Mutating a minibinder against a KTSC domain-containing protein

A phenylalanine on a loop at the very start of the target, a KTSC domain-containing protein from Idiomarina ramblicola, lay among side chains from the first and second helices of a 78-residue minibinder. Every structure and binding outcome described here was computed, not measured.

Target sequence: MFKRIQEQTHQLGDTQITVSYDRLTSRFVITSGSEVSYSKLLFFIPFTTSKVSISQTIYSVKILSLIIWRAKLLHNGLTVIPELLEKRRSKSIGSLVYSTLMGVLRVFS

Starting binder sequence: NFLEGMSEEELMAFMQEIQFMQAQMEVMEMFEDVKASGSPENKAYFIDGLKEAIKLYGEKSPPAKDFYSKILYLILNN

Structure prediction before any mutation:
């Protein structure tokens, strides 16, 4: 099934957030309710840390978008959500395995 | 340990190459899905996204050339 936007919802205290990623433009978005709390184009940004305000609380979002995907949410230095887009992380591990296999095949041929 | 011994210039080029490969793999997966779905709406949505991606990567970049060929395929095989 064709899917351009990867999404996942999370419960953050009493607030539900939706995290989305556009696979074609690399736009990463966190929405709480109907309000966009964070939006960033990750184009050529392999790692970034940003502050984000969600329901009057300041969090940090850390995103690694190169090789192995990891996006986590922190509050006061403590991880509150270890992975914001779980399927994207799983897929990045699979892509790394595929790339390694193709590299090995290239050496042998 | 592969990254040790690389100059800053070599590291940036290596990172760019990985980003291009990842983008092309992402697009290939979506391209196969959109061919399987057959929906005109899905094809148009994907083509519009590819056009935007081409602008981001630069029209003469290796990813953009790949994306453009996929747009042409979808137009010609519909």
């Amino acid at each position: 099934m064709f899917k351009r936007i990867q999404e996942q919802t999370h419960q953050l205290g009493d607030t539900q957030i939706t995290v989305s990623y556009d696979r074609l433009t690399s736009r990463f978005v966190i929405t709480s309710g109907s309000e966009v709390s964070y939006s960033k184009l990750l184009f050529f940004i392999p790692f970034t840390t940003s502050k984000v305000s969600i329901s009057q609380t300041i969090y940090s979002v850390k995103i690694l978008s190169l090789i192995i995907w990891r996006a986590k949410l922190l509050h006061n230095g403590l991880t509150v959500i270890p992975e914001l887009l779980e399927k994207r992380r799983s897929k990045s591990i699979g892509s790394l395995v595929y790339s390694t296999l193709m590299g090995v095949l290239r050496v042998f041929s | 340990n592969f990254l040790e011994g690389m100059s800053e210039e070599e590291l940036m080029a290596f990172m760019q190459e990985i980003q291009f490969m990842q983008a092309q793999m992402e697009v290939m997966e979506m391209f196969e899905d959109v061919k399987a779905s057959g929906s005109p709406e899905n094809k148009a949505y994907f083509i519009d996204g590819l056009k935007e991606a081409i602008k981001l990567y630069g029209e003469k970049s290796p990813p953009a050339k790949d994306f453009y060929s996929k747009i042409l395929y979808l137009i010609l095989n519909n």

Each trial mutated the reference, meaning the best binder so far, beginning with this one.

The first trial changed glutamine 19 to threonine and alanine 23 to lysine in the first helix. Gln19 had rested on the target's Phe44 and Leu66, while Ala23 had no steady partner. Modeling suggested that the binder gained affinity, and it became the reference. Thr19 met the target's Pro46 and Leu66, and Lys23 hydrogen-bonded to its Tyr21, Ser26 and Arg23 backbone. Those bonds may have outweighed repulsion from target Arg88, though neither mutation was tested alone.

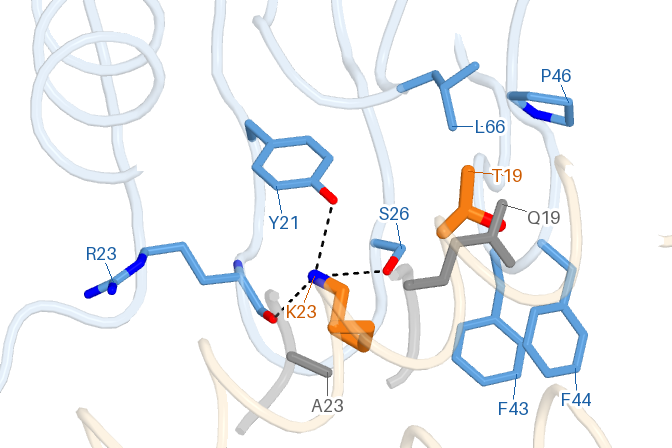
Glutamine 19 to threonine and alanine 23 to lysine, old side chains gray and new orange, with target Tyr21, Ser26, Pro46 and Leu66 in blue. The close-ups each come from a single predicted structure, whose polar contacts are dashed; some don't hold up in repeat predictions, and the text doesn't count them.

Next, the second helix received leucine 50 to methionine, glutamate 52 to aspartate and leucine 56 to phenylalanine. Leu50 had grazed target Leu24, Glu52 had paired with target Arg4, and Leu56 had touched target Thr25 and Leu41. Engineered into the reference, these mutations loosened predicted binding. Asp52 kept the salt bridge but no longer reached target Thr25, so its shorter side chain may have contributed.

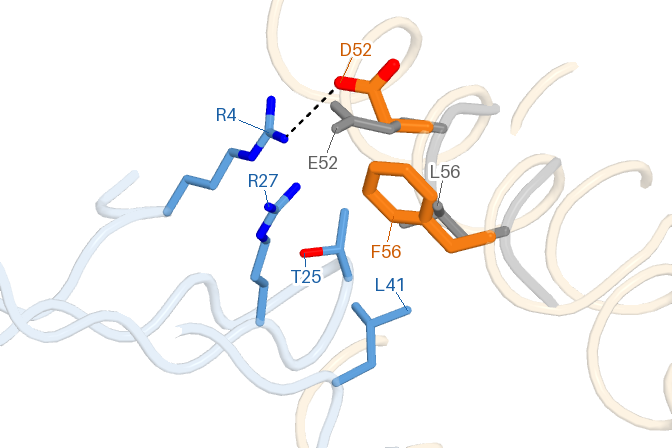
Leucine 56 to phenylalanine and glutamate 52 to aspartate, near target Arg4, Thr25 and Leu41.

Glutamine 22 to tyrosine, methionine 30 to glutamine and valine 34 to threonine followed. Gln22 had bonded to the target backbone at Ser65 and Ile67, Met30 had covered target Phe2, Arg23 and Leu24, and Val34 had also touched Phe2. With these mutations, the modeled binder held the target far less firmly. The backbone bonds and the Leu24 contact vanished, and Thr34 only brushed Phe2, suggesting both polar and hydrophobic losses.

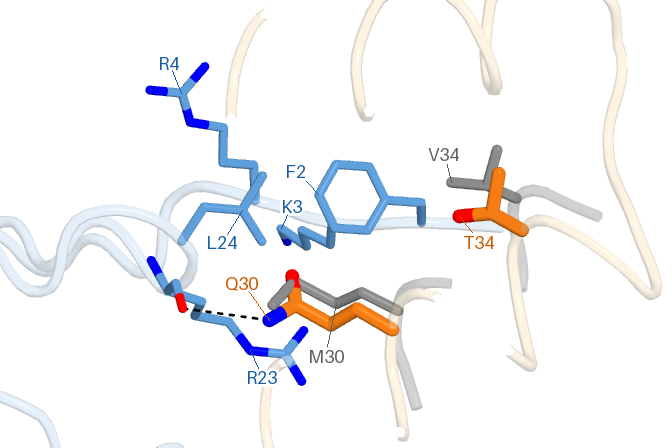
Methionine 30 to glutamine and valine 34 to threonine, near target Phe2, Arg23 and Leu24.

Another trial combined methionine 15 to arginine, phenylalanine 20 to tryptophan and methionine 30 to phenylalanine. Met15 had lain on target Pro46, Phe47 and Leu66, Phe20 on target Phe44, and Met30 on the target's Phe2 patch. Set against the reference, the variant was a much weaker predicted binder. Both new rings added contacts, but Arg15 lost Leu66. A charge probably suited that greasy surface poorly.

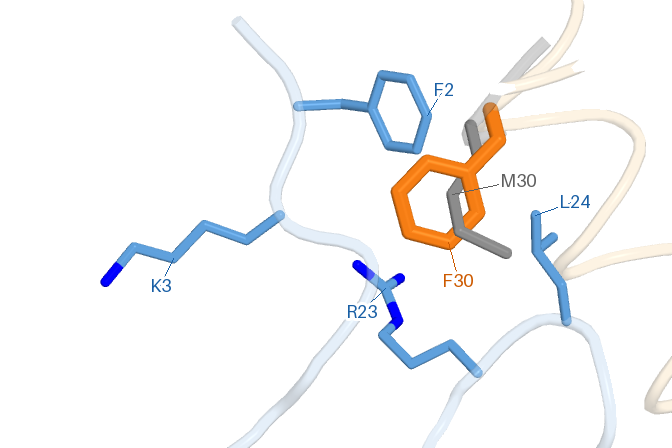
Methionine 30 to phenylalanine, near target Phe2, Lys3, Arg23 and Leu24.

Phenylalanine 20 to valine came with tyrosine 57 to phenylalanine. Phe20 had touched target Phe44, and Tyr57 had bonded to the target's Thr25 backbone beside Leu41 and Phe43. Modeling suggested that the binder roughly retained its affinity, and the reference stood. Val20 still reached Phe44, and Phe57 lay against Thr25 and Phe43, so the hydroxyl's bond seemed dispensable.

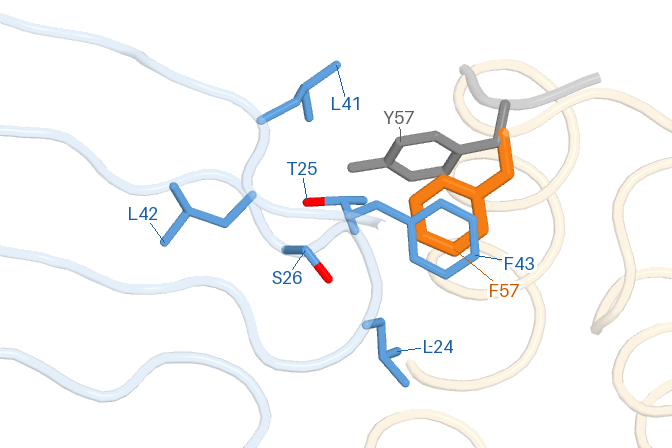
Tyrosine 57 to phenylalanine, near target Thr25, Leu41 and Phe43.

Then came glycine 5 to glutamate, in a loop without steady target contact, and tyrosine 45 to glutamate, where the ring had met target Phe2 and Arg4. Built into the reference, the pair tightened predicted binding and was carried forward. Glu5 found no partner, Glu45 kept the same neighbors, and binder Asp33 settled against target Met1 and Phe2. Negative charge near Arg4 may have helped, although Glu45 formed no salt bridge.

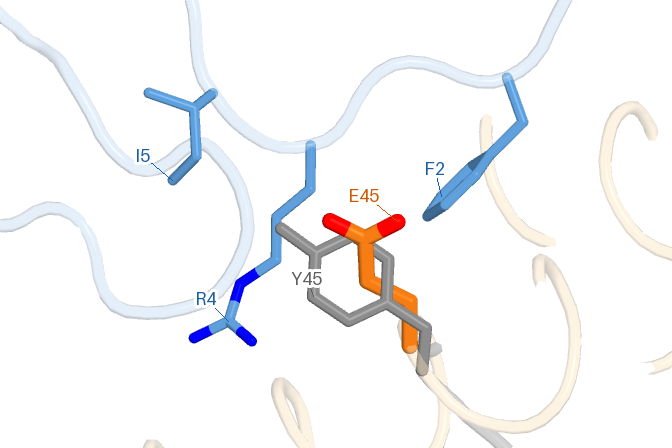
Tyrosine 45 to glutamate, near target Phe2, Arg4 and Ile5.

Lysine 23 to arginine and glutamate 52 to isoleucine replaced the partner of target Tyr21 and Ser26 and that of target Arg4, respectively. With both, the binder was predicted to hold the target less firmly. The new arginine kept Tyr21 but traded its other bonds for target Leu42 and Ser65. Ile52 could not pair with Arg4, though binder Asp48 stepped in. Either rearrangement might have been costly.

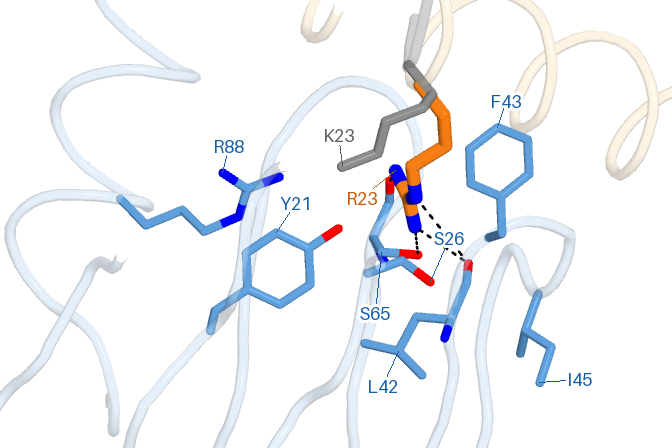
Lysine 23 to arginine, near target Tyr21, Ser26, Leu42 and Ser65.

Glutamate 45 to tryptophan was paired with phenylalanine 46 to tyrosine. Both old residues had touched the target's Phe2, with Glu45 also on its Arg4 and Phe46 on its Leu24. The variant was computed to be a far weaker binder than the reference. Those contacts persisted and Trp45 added target Ile5, so the contacts did not explain the drop.

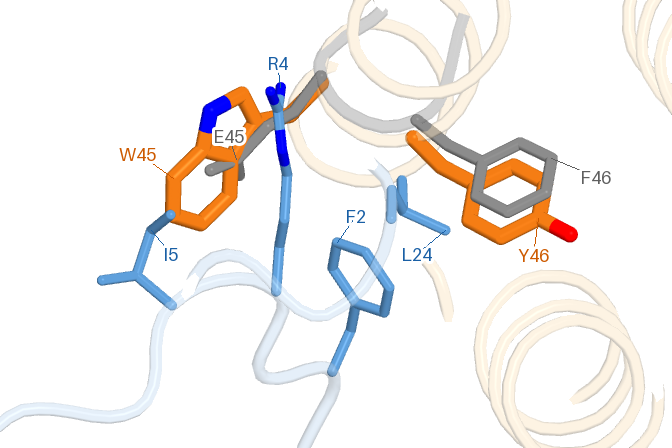
Glutamate 45 to tryptophan and phenylalanine 46 to tyrosine, near target Phe2, Arg4, Ile5 and Leu24.

The next mutations were glutamate 26 to aspartate, aspartate 33 to glutamate and asparagine 42 to aspartate. Glu26 had formed salt bridges with target Arg23 and Arg88, while Asp33 and Asn42 had flanked target Phe2. Modeling suggested a large loss of affinity. Asp26 reached only Arg88 and Glu33 made glancing contact, although Asp42 bonded to the Phe2 backbone. Side-chain length apparently mattered even where charge was conserved.

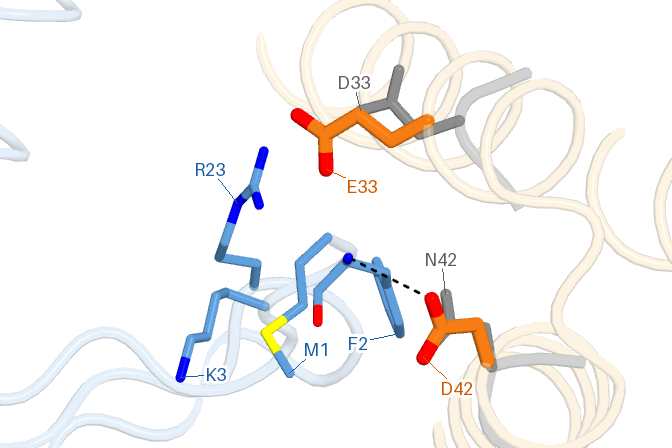
Aspartate 33 to glutamate and asparagine 42 to aspartate, near target Met1, Phe2 and Lys3.

Valine 34 to tyrosine altered a neighbor of target Phe2, and tyrosine 57 to alanine removed the ring beside target Thr25, Leu41 and Phe43. Introduced into the reference, they roughly preserved predicted binding and were not kept. Tyr34 stayed on Phe2, and Ala57 retained only Phe43. A new bond from binder Tyr68 to the target's Leu24 backbone may have compensated.

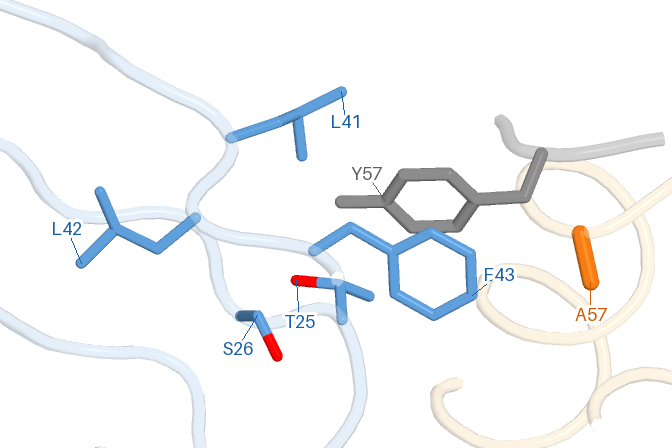
Tyrosine 57 to alanine, near target Thr25, Leu41 and Phe43.

Phenylalanine 20 to leucine, glycine 49 to arginine and glutamate 52 to methionine were tried together. Phe20 had touched target Phe44, Gly49 had skimmed target Arg4, Leu24 and Thr25, and Glu52 had paired with that arginine. With these mutations, the binder was expected to hold the target far less firmly. It could not be placed reliably, leaving its contacts unknown. Adding a bulky positive residue near Arg4 while removing an acid was a plausible cause.

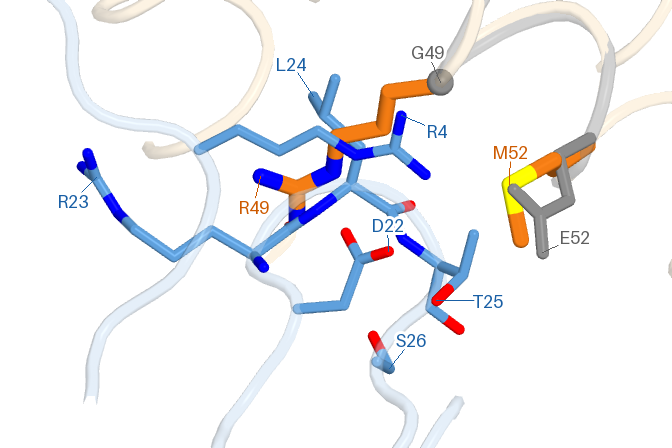
Glycine 49 to arginine and glutamate 52 to methionine, overlaid on the reference's pose near target Arg4, Leu24 and Thr25.

Glutamine 16 to glutamate and glutamate 26 to leucine changed a neighbor of target Pro46 and the acid between target Arg23 and Arg88. Beside the reference, this variant was a far weaker binder in the model. Glu16 stayed on Pro46, but Leu26 made no steady contact, probably because a hydrocarbon offered the arginines no countercharge.

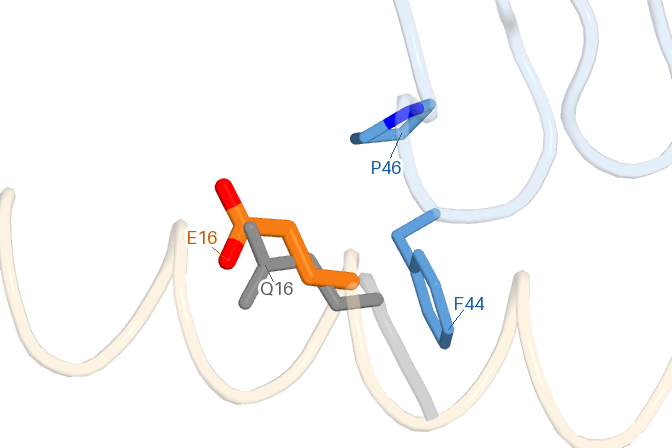
Glutamine 16 to glutamate, near target Phe44 and Pro46.

Phenylalanine 20 to tyrosine and tyrosine 57 to arginine revisited the ring on target Phe44 and the ring on target Thr25, Leu41 and Phe43. Modeling suggested that affinity stayed about level, and the reference remained. Tyr20 touched both target phenylalanines, and Arg57 lay along Leu41 and Phe43, its long side chain perhaps standing in for the ring.

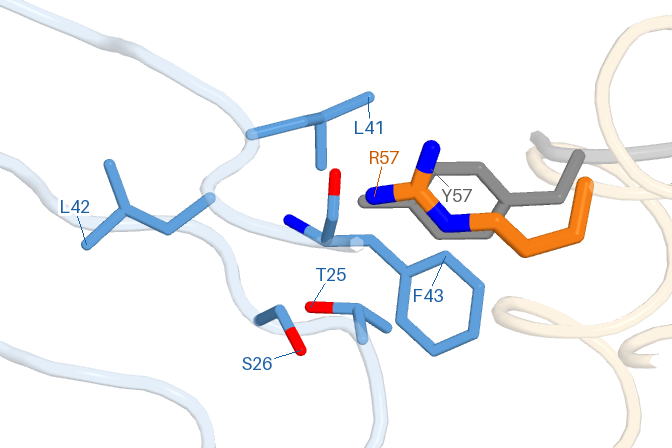
Tyrosine 57 to arginine, near target Thr25, Leu41 and Phe43.

Methionine 30 to leucine accompanied glutamate 52 to glutamine and alanine 53 to proline. Met30 had reached the target's Phe2 patch, Glu52 its Arg4 and Ala53 its Thr25. Placed in the reference, the mutations greatly loosened predicted binding. Leu30 lost Phe2 and Gln52 lost the salt bridge. Pro53 still touched Thr25, but proline lacks a backbone amide hydrogen and may have strained the helix.

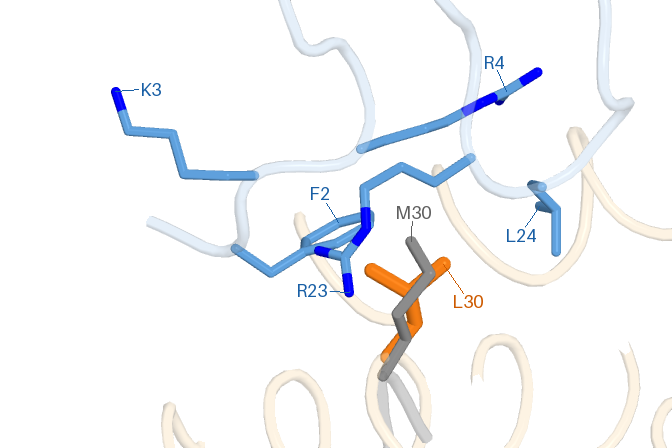
Methionine 30 to leucine, near target Phe2, Arg23 and Leu24.

Another combination was phenylalanine 20 to isoleucine, glutamate 26 to arginine and phenylalanine 46 to histidine. Phe20 had met the target's Phe44, Glu26 its Arg23 and Arg88, and Phe46 its Phe2 and Leu24. So mutated, the modeled binder held the target much less firmly. Ile20 kept Phe44, but Arg26 merely grazed target Ile67, and His46 lost Phe2. Charge repulsion and reduced hydrophobic contact could both have contributed.

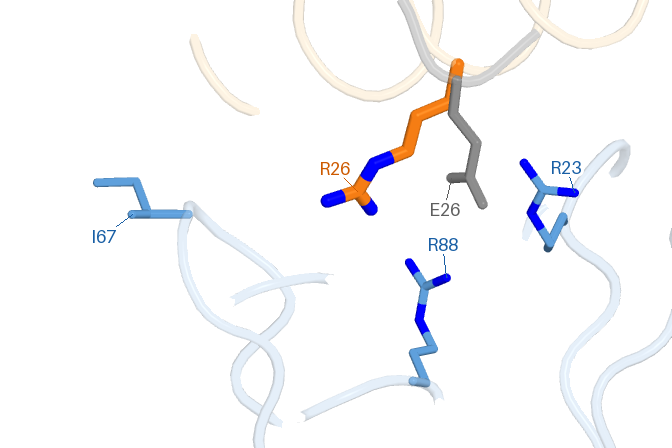
Glutamate 26 to arginine, near target Arg23, Ile67 and Arg88.

Glutamate 26 to phenylalanine and leucine 56 to proline replaced the same bridging acid and a neighbor of target Thr25 and Leu41. Compared with the reference, the variant was predicted to be a far weaker binder. Phe26 scarcely reached target Ser95, and Pro56 kept only Leu41. Lost salt bridges and a proline within a helix were both likely liabilities.

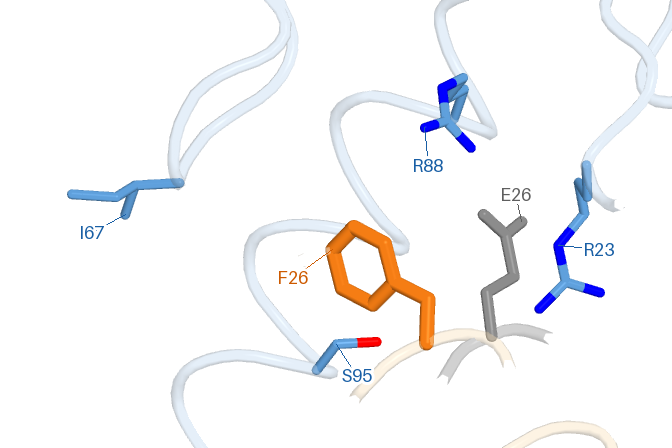
Glutamate 26 to phenylalanine, near target Arg23, Arg88 and Ser95.

Threonine 19 to glutamine came with phenylalanine 31 to tyrosine and proline 63 to alanine. Thr19 had touched target Pro46 and Leu66, Phe31 had no steady partner, and Pro63, in the third helix, had met target Phe43. Modeling suggested that the binder gained affinity, and it became the reference. Tyr31 and Ala63 made no steady contact, whereas Gln19 bonded to the target backbone at Leu42, Phe44, Ile45 and Ser65. Its amide, both donor and acceptor, plausibly suited those loops, though its effect was not isolated. The starting glutamine had lacked these bonds, suggesting that its surroundings mattered.

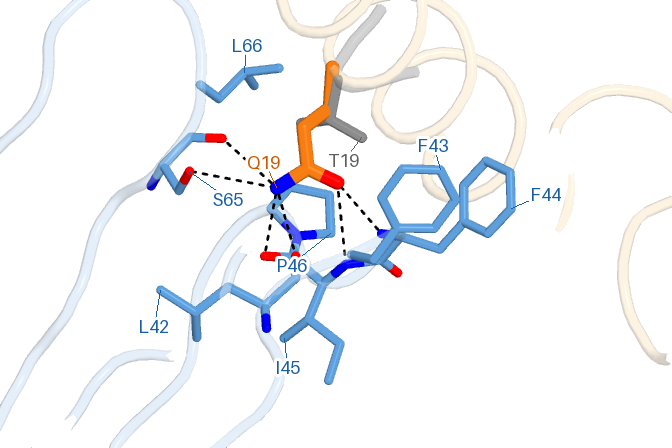
Threonine 19 to glutamine, near target Leu42, Phe44, Ile45 and Ser65.

That design was the best overall, with a confidently modeled interface and far better predicted binding than the start. It carried glycine 5 to glutamate, alanine 23 to lysine, phenylalanine 31 to tyrosine, tyrosine 45 to glutamate and proline 63 to alanine.

Final binder sequence: NFLEEMSEEELMAFMQEIQFMQKQMEVMEMYEDVKASGSPENKAEFIDGLKEAIKLYGEKSPAAKDFYSKILYLILNN

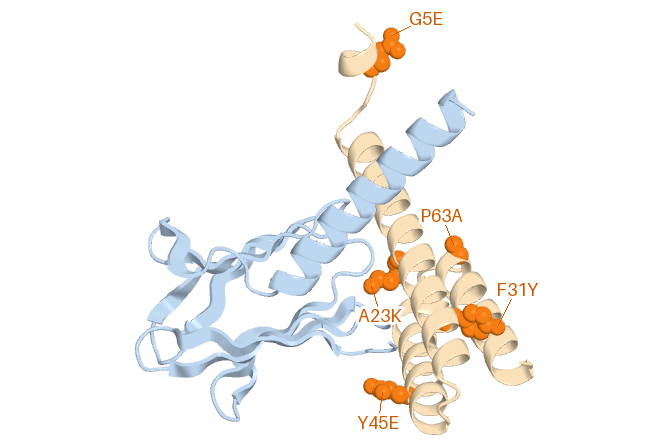
The final complex, target pale blue and binder pale orange, with side chains that differ from the start as orange spheres.

Because mutations always came in groups, each position's preference remained an inference. The predictions favored a polar center on the binder: Gln19 bonding to the target's loop backbone, Lys23 reaching its Tyr21 and Ser26, and Glu26 spanning its Arg23 and Arg88. They favored hydrophobic cover around it, with Met30 and Phe46 on target Phe2 and Leu24, and Met15 on target Pro46, Phe47 and Leu66. Near target Arg4, they preferred glutamates at binder positions 45 and 52. Binder positions 20 and 57 tolerated varied side chains. The predictions argued against shortening, neutralizing or reversing the acid at 26, replacing Met30, adding positive charge near target Arg4, and putting proline in the second helix.